The target is a plasmid pRiA4b ORF-3 family protein from Pseudomonadota.

Target sequence: MTKTRRATPKIVELYIEVQDIKPLIWRRLLVPLTITLPKLHDILQITLGWTNSHLHSFTFGERSFSMPYDEFFEELEMEDERRKTLGAVLGRDLGEFSYLYDFGDSWLCRIRVTPRPDADPDWSYPLCVGGARAVPPEDVGGAMGYERFLEVIRDPQHEEHDEMLAWVGGTFDPEGFDLNVVNRVMRFGQA

Starting minibinder sequence: MTEEELEEAIRDQEAILDDLNYRLRKARAAGDRERAEEVREAKRVAGIILMILKQKLAKKRAQ

A model of the two together, with the target as the first chain:
């Protein structure tokens, strides 16, 4: 007889949309509300496909959170995210928040939250359950820079074509997304 | 600063960041690791300035 069965964490679905890019780059994640904001940042980087090379922030209503590593942190008027959980900062009424990655390139993600009381308690969370398209390369220059990047790599006659391809490692597939790879990286701590 | 002046400063800062992104791309393509790190640091500072300007604009619009 087991009286000590652990309570299942409440699971939510996060629908993540990278703003200002067409066609839409999106992901669907299942996460426990007990996830900390630093861990959520790590999971977002993995599932989106960025390399955690830049600052980030979360914004819930009028409150913004970041890691306090930068000497300018106090001037940014942000809260320290290290001890915050998703559930605590969402509260009962917030159905969405935003995630900003790279203050220079300004990759803004809108994240809509849906409760998932139907989530299987025996699965491991976080779990990516869907997505489309690759995120823009690091340091490409924001949404406008990405648009130019795509125009250049798609035009073999462009004078920057070869240089741009070499910069991203030879090829780039804007449609690239592999759900199984993403989940493998999340599970195994990323070699 | 007025709302209009903040909007102009933000556009100017975005142009600075675009130039830094170009210079970073060129330094990496040339294999110039030291120059790339210098540009990445300049970009980091420029991005923080952009965020400060955006926060000031949001505050101005809320009041």
């Amino acid at each position: 007889m087991t009286k000590t069965r652990r309570a299942t964490p409440k699971i939510v679905e996060l629908y993540i949309e990278v703003q200002d890019i067409k066609p839409l780059i999106w992901r669907r994640l299942l996460v426990p509300l007990t996830i900390t904001l630093p861990k959520l940042h790590d999971i977002l980087q993995i599932t989106l496909g960025w390399t955690n090379s830049h600052l980030h922030s979360f914004t819930f209503g009028e409150r913004s959170f970041s890691m306090p590593y930068d000497e300018f942190f106090e001037e940014l008027e942000m809260e320290d995210e290290r001890r915050k959980t998703l559930g605590a900062v969402l509260g009962r009424d917030l159905g969405e928040f935003s995630y900003l990655y790279d203050f220079g390139d300004s990759w803004l993600c809108r994240i809509r939250v849906t409760p998932r009381p139907d989530a299987d308690p025996d699965w491991s969370y976080p779990l990516c359950v869907g997505g489309a398209r690759a995120v823009p390369p690091e340091d490409v220059g924001g949404a406008m820079g990405y648009e130019r990047f795509l125009e250049v790599i798609r035009d073999p006659q462009h004078e920057e074509h070869d240089e741009m391809l070499a910069w991203v490692g030879g090829t780039f597939d804007p449609e690239g997304f592999d759900l199984n790879v993403v989940n493998r990286v999340m599970r195994f701590g990323q070699a | 600063m007025t709302e209009e002046e903040l909007e102009e400063a933000i556009r100017d800062q975005e142009a600075i960041l675009d130039d830094l992104n170009y210079r970073l791309r060129k330094a990496r393509a040339a294999g110039d690791r030291e120059r790339a790190e210098e540009v990445r640091e300049a970009k980091r500072v420029a991005g923080i300035i952009l965020m400060i300007l955006k926060q000031k604009l949001a505050k101005k619009r809320a009041q």

Every structure and change in binding described here is a computed prediction; none has been measured.

## Step 1: Arg25 and Lys43

Computed binding goes down with p.Arg25Lys/p.Lys43Ile. On the binder's first helix, Lys25 keeps arginine's packing against target Met164 and avoids its close approach to the like-charged target Arg148. On the second helix, Ile43 gives up lysine's salt bridges to target Asp105 and Asp139. That loss is the likelier cause, though the swaps are tested together. The starting sequence remains the working design.

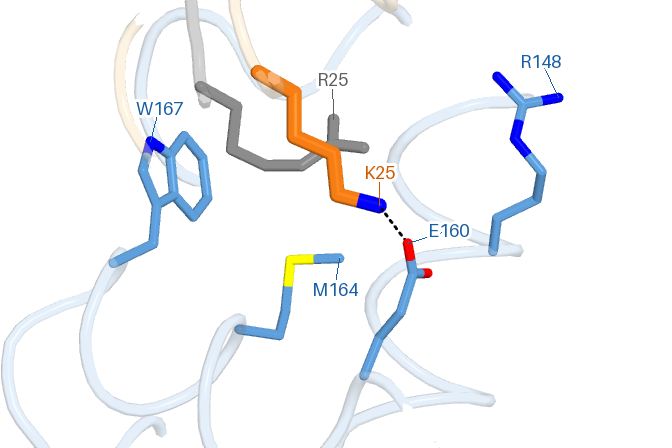
The p.Arg25Lys swap, old side chain gray and new one orange, with target Arg148, Glu160, Met164 and Trp167 in blue. Only one of the repeated predictions is pictured each time, with dashes for its possible hydrogen bonds; the discussion ignores those that don't recur across predictions.

## Step 2: Ile52

The second-helix swap p.Ile52Arg is expected to enhance affinity. Isoleucine only rests against target Glu75, whereas arginine hydrogen-bonds to that residue's backbone and lies against target Leu76. Binder Met51 also picks up target Leu76 and Met78. A long, positive side chain appears to suit this acidic stretch, and Arg52 joins the working design.

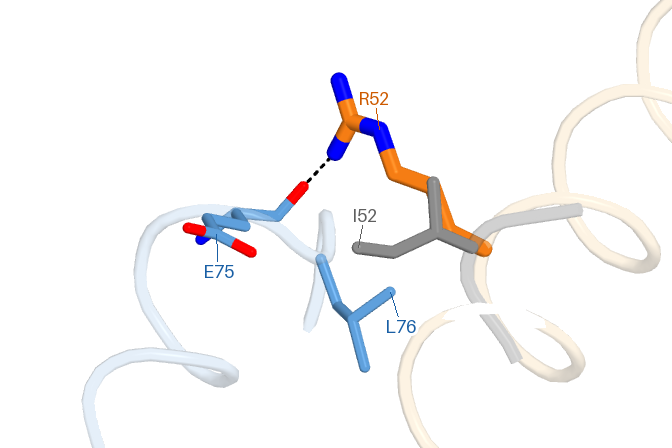
The p.Ile52Arg swap beside target Glu75 and Leu76.

## Step 3: Arg28

With p.Arg28His, computed binding is essentially unchanged. This first-helix position still touches target Trp167 but loses its packing and salt bridge with target Asp139, suggesting that this particular bridge contributes little. Arg28 stays.

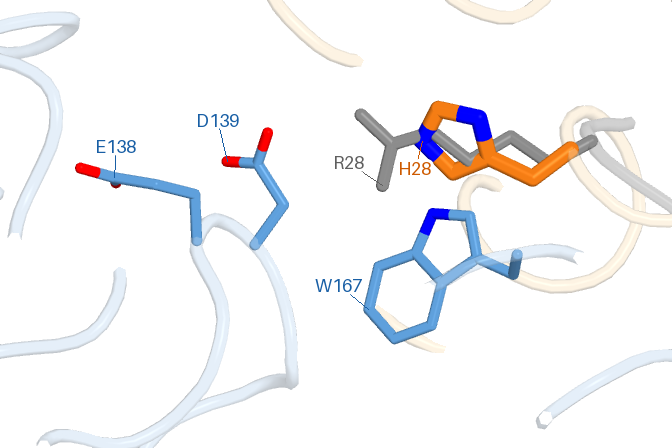
The p.Arg28His swap with target Glu138, Asp139 and Trp167.

## Step 4: Arg52

The swap p.Arg52Lys is computed to be roughly neutral. Arginine's backbone hydrogen bond to target Glu75 and contact with target Leu76 give way to packing and a salt bridge with Glu75. Either long, positive side chain seems to serve, and the working design keeps arginine.

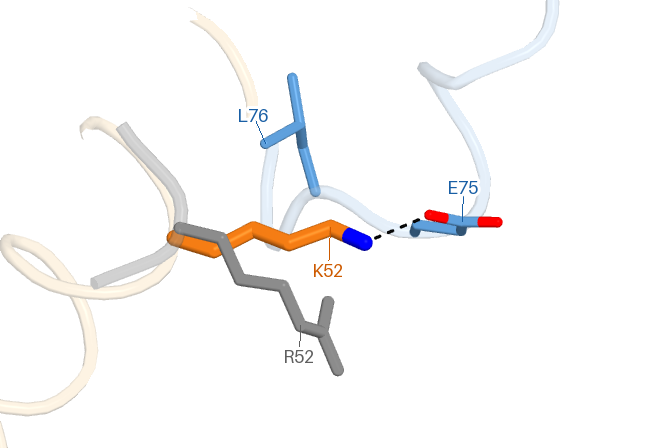
Target Glu75 and Leu76 around p.Arg52Lys.

## Step 5: Arg52

A binder carrying p.Arg52His is less likely to bind, by the model. Histidine touches target Glu75 but loses the backbone hydrogen bond and the contact with target Leu76. Shorter and mostly uncharged, it probably lacks the reach and charge that arginine and lysine share. The swap is dropped.

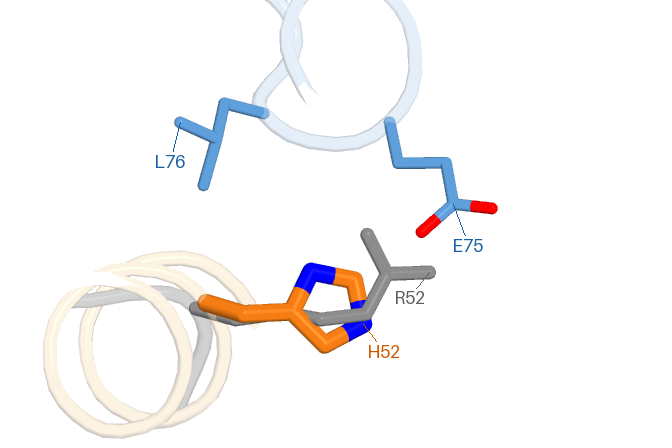
The p.Arg52His swap near target Glu75 and Leu76.

## Step 6: Arg28

Expected affinity holds about level with p.Arg28Tyr. Like histidine, tyrosine keeps target Trp167 and lets go of target Asp139. Elsewhere, binder Asn21, Arg25 and Lys26 gain contacts with target Asp105, Trp167 and Glu163, respectively, without a net benefit. Arg28 is retained.

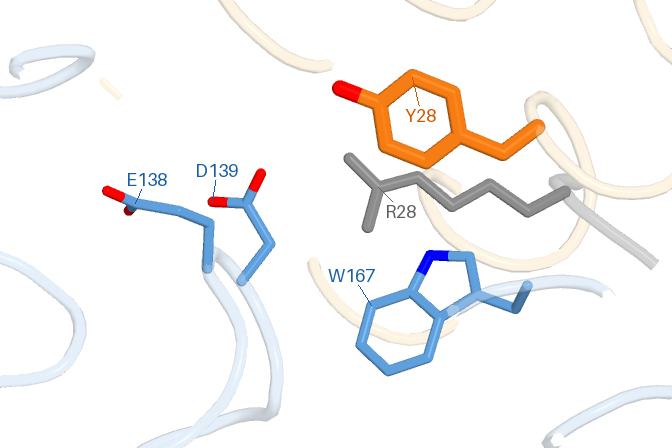
Target Glu138, Asp139 and Trp167 around p.Arg28Tyr.

## Step 7: Lys59

The swap p.Lys59Arg makes little difference to computed binding. Near the end of the second helix, either residue forms a salt bridge with target Glu77, so the exact shape of the positive group seems unimportant. Lys59 stays.

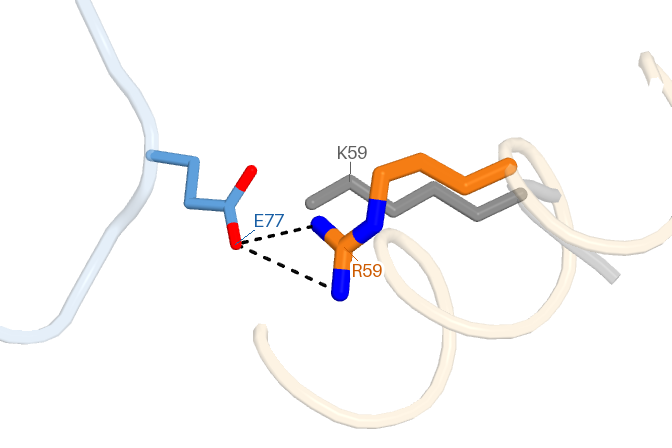
The p.Lys59Arg swap beside target Glu77.

## Step 8: Leu17 and Arg40

With p.Leu17Asp/p.Arg40Lys, the design is about as likely to bind, by the model. On the first helix, Asp17 only grazes target Gly104, where leucine packs. On the second, Lys40 loses arginine's salt bridge to target Asp139 and just brushes target Ser53. The Asn21, Arg25 and Lys26 contacts from step 6 reappear and may compensate. Neither swap is kept.

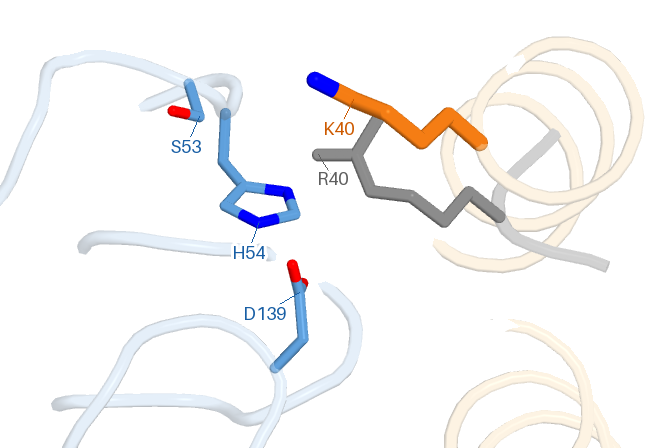
The p.Arg40Lys swap with target Ser53, His54 and Asp139.

## Step 9: Arg44 and Ile48

The second-helix pair p.Arg44Trp/p.Ile48Lys is computed to be unfavorable. Trp44 trades arginine's salt bridge with target Asp70 for a hydrogen bond to target His54. Lys48 takes over that bridge and still touches target Phe72, but loses isoleucine's contact with target Leu55. Putting a charge on this nonpolar patch may be costly, though neither swap can be blamed alone. Both are discarded.

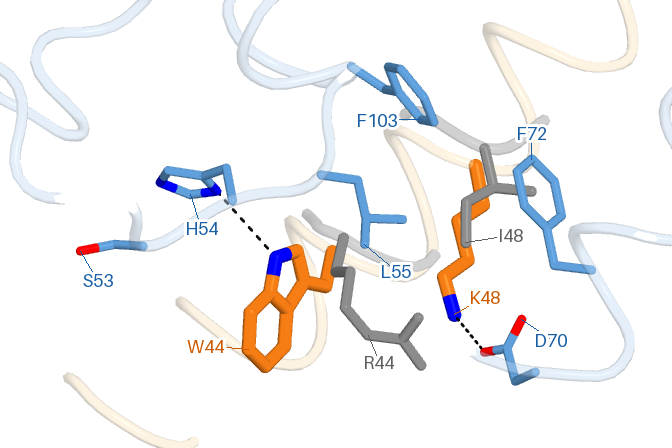
The p.Arg44Trp/p.Ile48Lys pair with target His54, Leu55, Asp70 and Phe72.

## Step 10: Met51

Computed binding goes down sharply with p.Met51Glu. From the second helix, methionine nestles among target Leu76, Met78, Leu100 and Phe103; with glutamate, the binder can no longer be placed reliably. The likely reason is the cost of burying a charge in a hydrophobic pocket. Met51 stays.

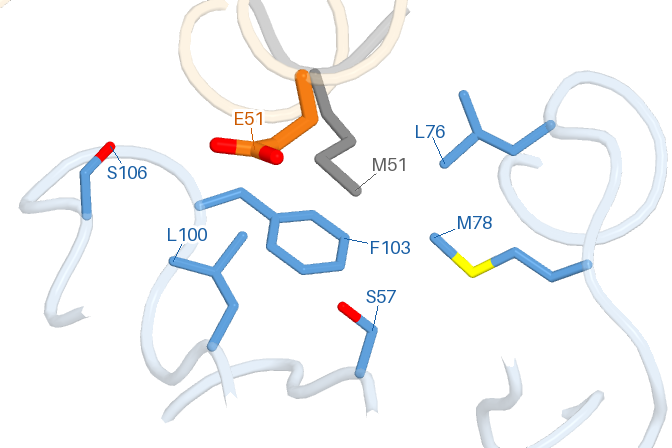
The p.Met51Glu variant laid onto the earlier design's pose, with target Leu76, Met78, Leu100 and Phe103.

## Step 11: Gly47

The swap p.Gly47Leu is expected to reduce affinity greatly. Glycine, on the second helix, makes only glancing contact with target Phe103 and Gly104, and the leucine variant yields no trustworthy bound structure. The helix probably passes too close to this target loop to fit a bulky side chain, so a position with little contact can still matter. Gly47 is retained.

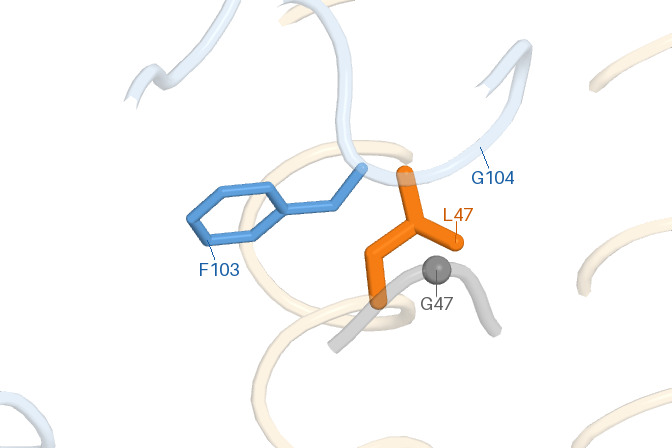
The p.Gly47Leu swap beside target Phe103 and Gly104.

## Step 12: Arg44

Predicted affinity hardly moves with p.Arg44Lys. Lysine preserves arginine's salt bridge to target Asp70, which suggests that either positive residue can do this job. The working design is unchanged.

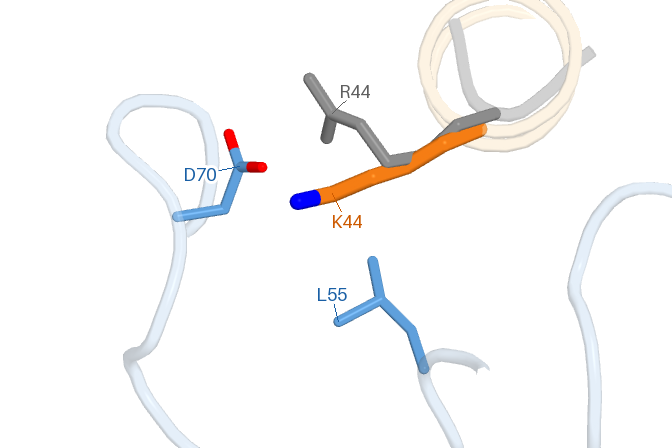
Target Leu55 and Asp70 around p.Arg44Lys.

## Step 13: Arg25

By the model, p.Arg25Tyr makes binding less likely. Tyrosine loses arginine's salt bridge to target Glu160, keeps target Met164, and adds packing against target Glu163 and Trp167, with a hydrogen bond to Glu163. These contacts do not readily explain the decline, though a rigid ring may fit less comfortably than a flexible chain. Arg25 stays.

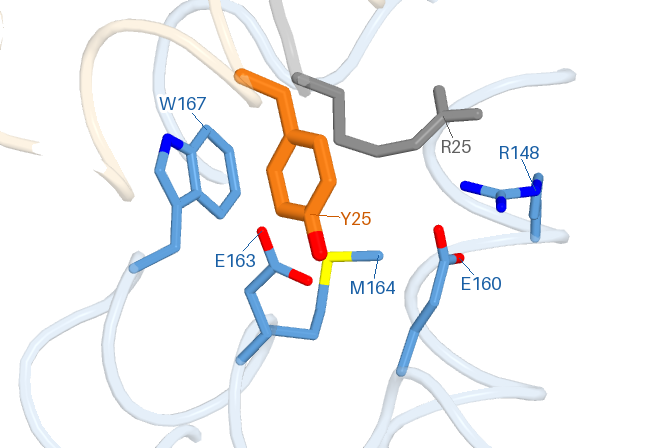
The p.Arg25Tyr swap with target Glu160, Glu163, Met164 and Trp167.

## Step 14: Arg25

The charge reversal p.Arg25Glu is computed to be about neutral. Glutamate still lies against target Met164. It removes the like-charge pairing with target Arg148 but creates another in place of the bridge to target Glu160. With both charges nearby, the effects may offset each other, and the lost bridge alone seems unlikely to explain tyrosine's result. The swap is not kept.

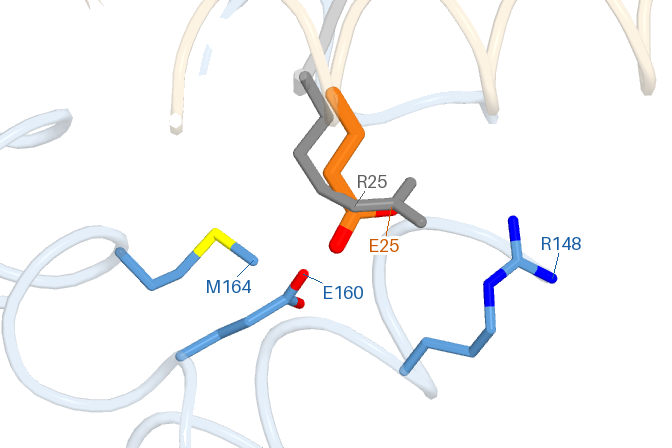
Target Arg148, Glu160 and Met164 around p.Arg25Glu.

## Step 15: Lys43

The swap p.Lys43Val is computed to be strongly unfavorable. Valine finds no lasting contact where lysine bridges target Asp105 and Asp139, and gains along the first helix fail to compensate. Together with step 1, this points to a need for a positive charge between these acidic loops. Lys43 stays.

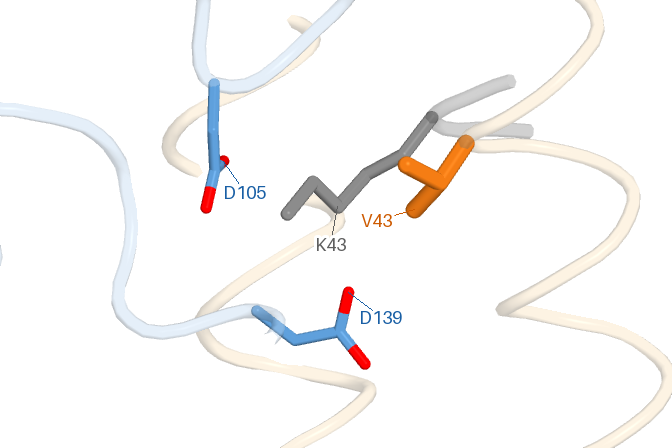
The p.Lys43Val swap with target Asp105 and Asp139.

## Step 16: Leu17

Computed binding goes up substantially with p.Leu17Val. Valine sits against target Gly104, as leucine does. Binder Asn21 leaves target Gly141 and hydrogen-bonds to target Asp105, while binder Arg25 meets target Trp167, binder Lys26 bridges to target Glu163, and binder Arg28 loses its packing. The smaller side chain may let the helix settle better, but the same gains occur in steps 6, 8 and 15, so they do not explain the improvement alone. Val17 enters the working design.

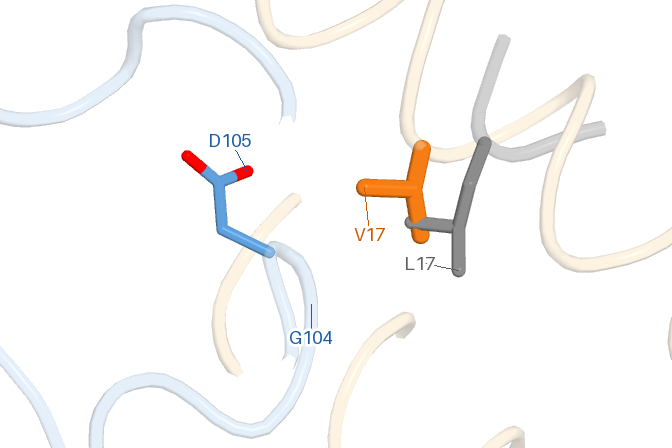
The p.Leu17Val swap beside target Gly104 and Asp105.

## Step 17: Ala29 and Met51

Together, p.Ala29Val/p.Met51Leu are expected to enhance affinity. On the first helix, Val29 reaches target Glu163 and Trp167, where alanine has no stable contact. Leu51 loses target Met78 but keeps target Leu76, Leu100 and Phe103, and unlike glutamate it matches their nonpolar character. Either swap, or both, could supply the gain, and both are carried forward.

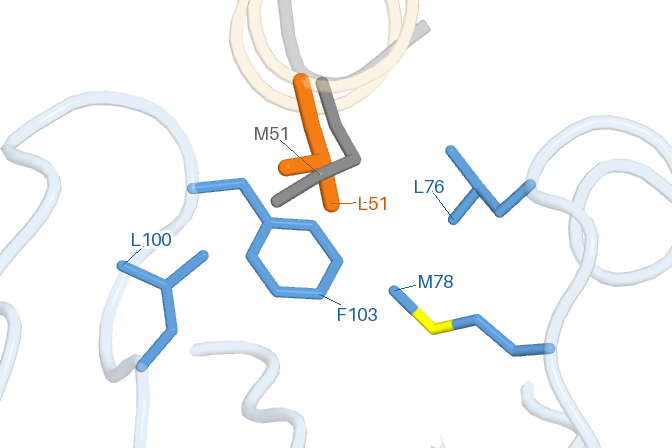
The p.Met51Leu swap with target Leu76, Met78, Leu100 and Phe103.

## What the predictions favor

The best design of the series carries p.Leu17Val/p.Ala29Val/p.Met51Leu/p.Ile52Arg and is predicted to bind far better than the starting one.

Final sequence: MTEEELEEAIRDQEAIVDDLNYRLRKARVAGDRERAEEVREAKRVAGIILLRLKQKLAKKRAQ

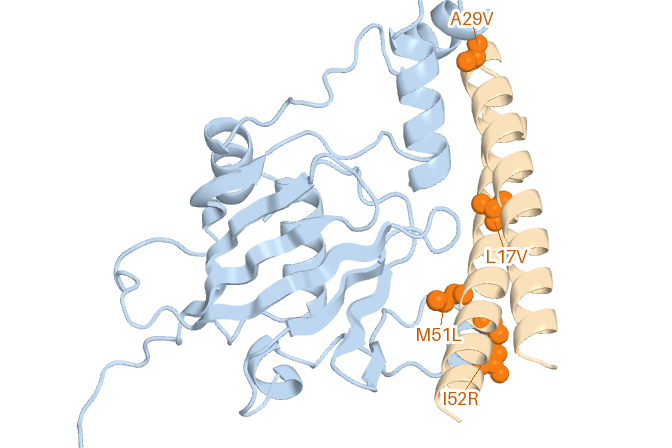
The whole final complex, target pale blue and binder pale orange, with side chains that differ from the start as orange spheres.

The predictions favor a second helix with a nonpolar center: Ile48 against target Leu55 and Phe72, leucine or methionine at 51 against target Leu76, Leu100 and Phe103, and glycine at 47. Positive side chains flank this center. Binder Lys43 engages target Asp102, Asp105 and Asp139 in the final model, and lysine or arginine serves at 44, 52 and 59, facing target Asp70, Glu75 and Glu77.

On the first helix, they favor valine at 17 against target Gly104 and, at least alongside binder Leu51, valine at 29 against target Glu163 and Trp167. Position 28 tolerates histidine or tyrosine, and 25 accepts a flexible side chain of either charge.

They argue most strongly against bulk at binder position 47, a negative charge at 51 and a nonpolar residue at 43. Histidine at 52, tyrosine at 25 and the combination of Trp44 with Lys48 are also predicted to weaken binding.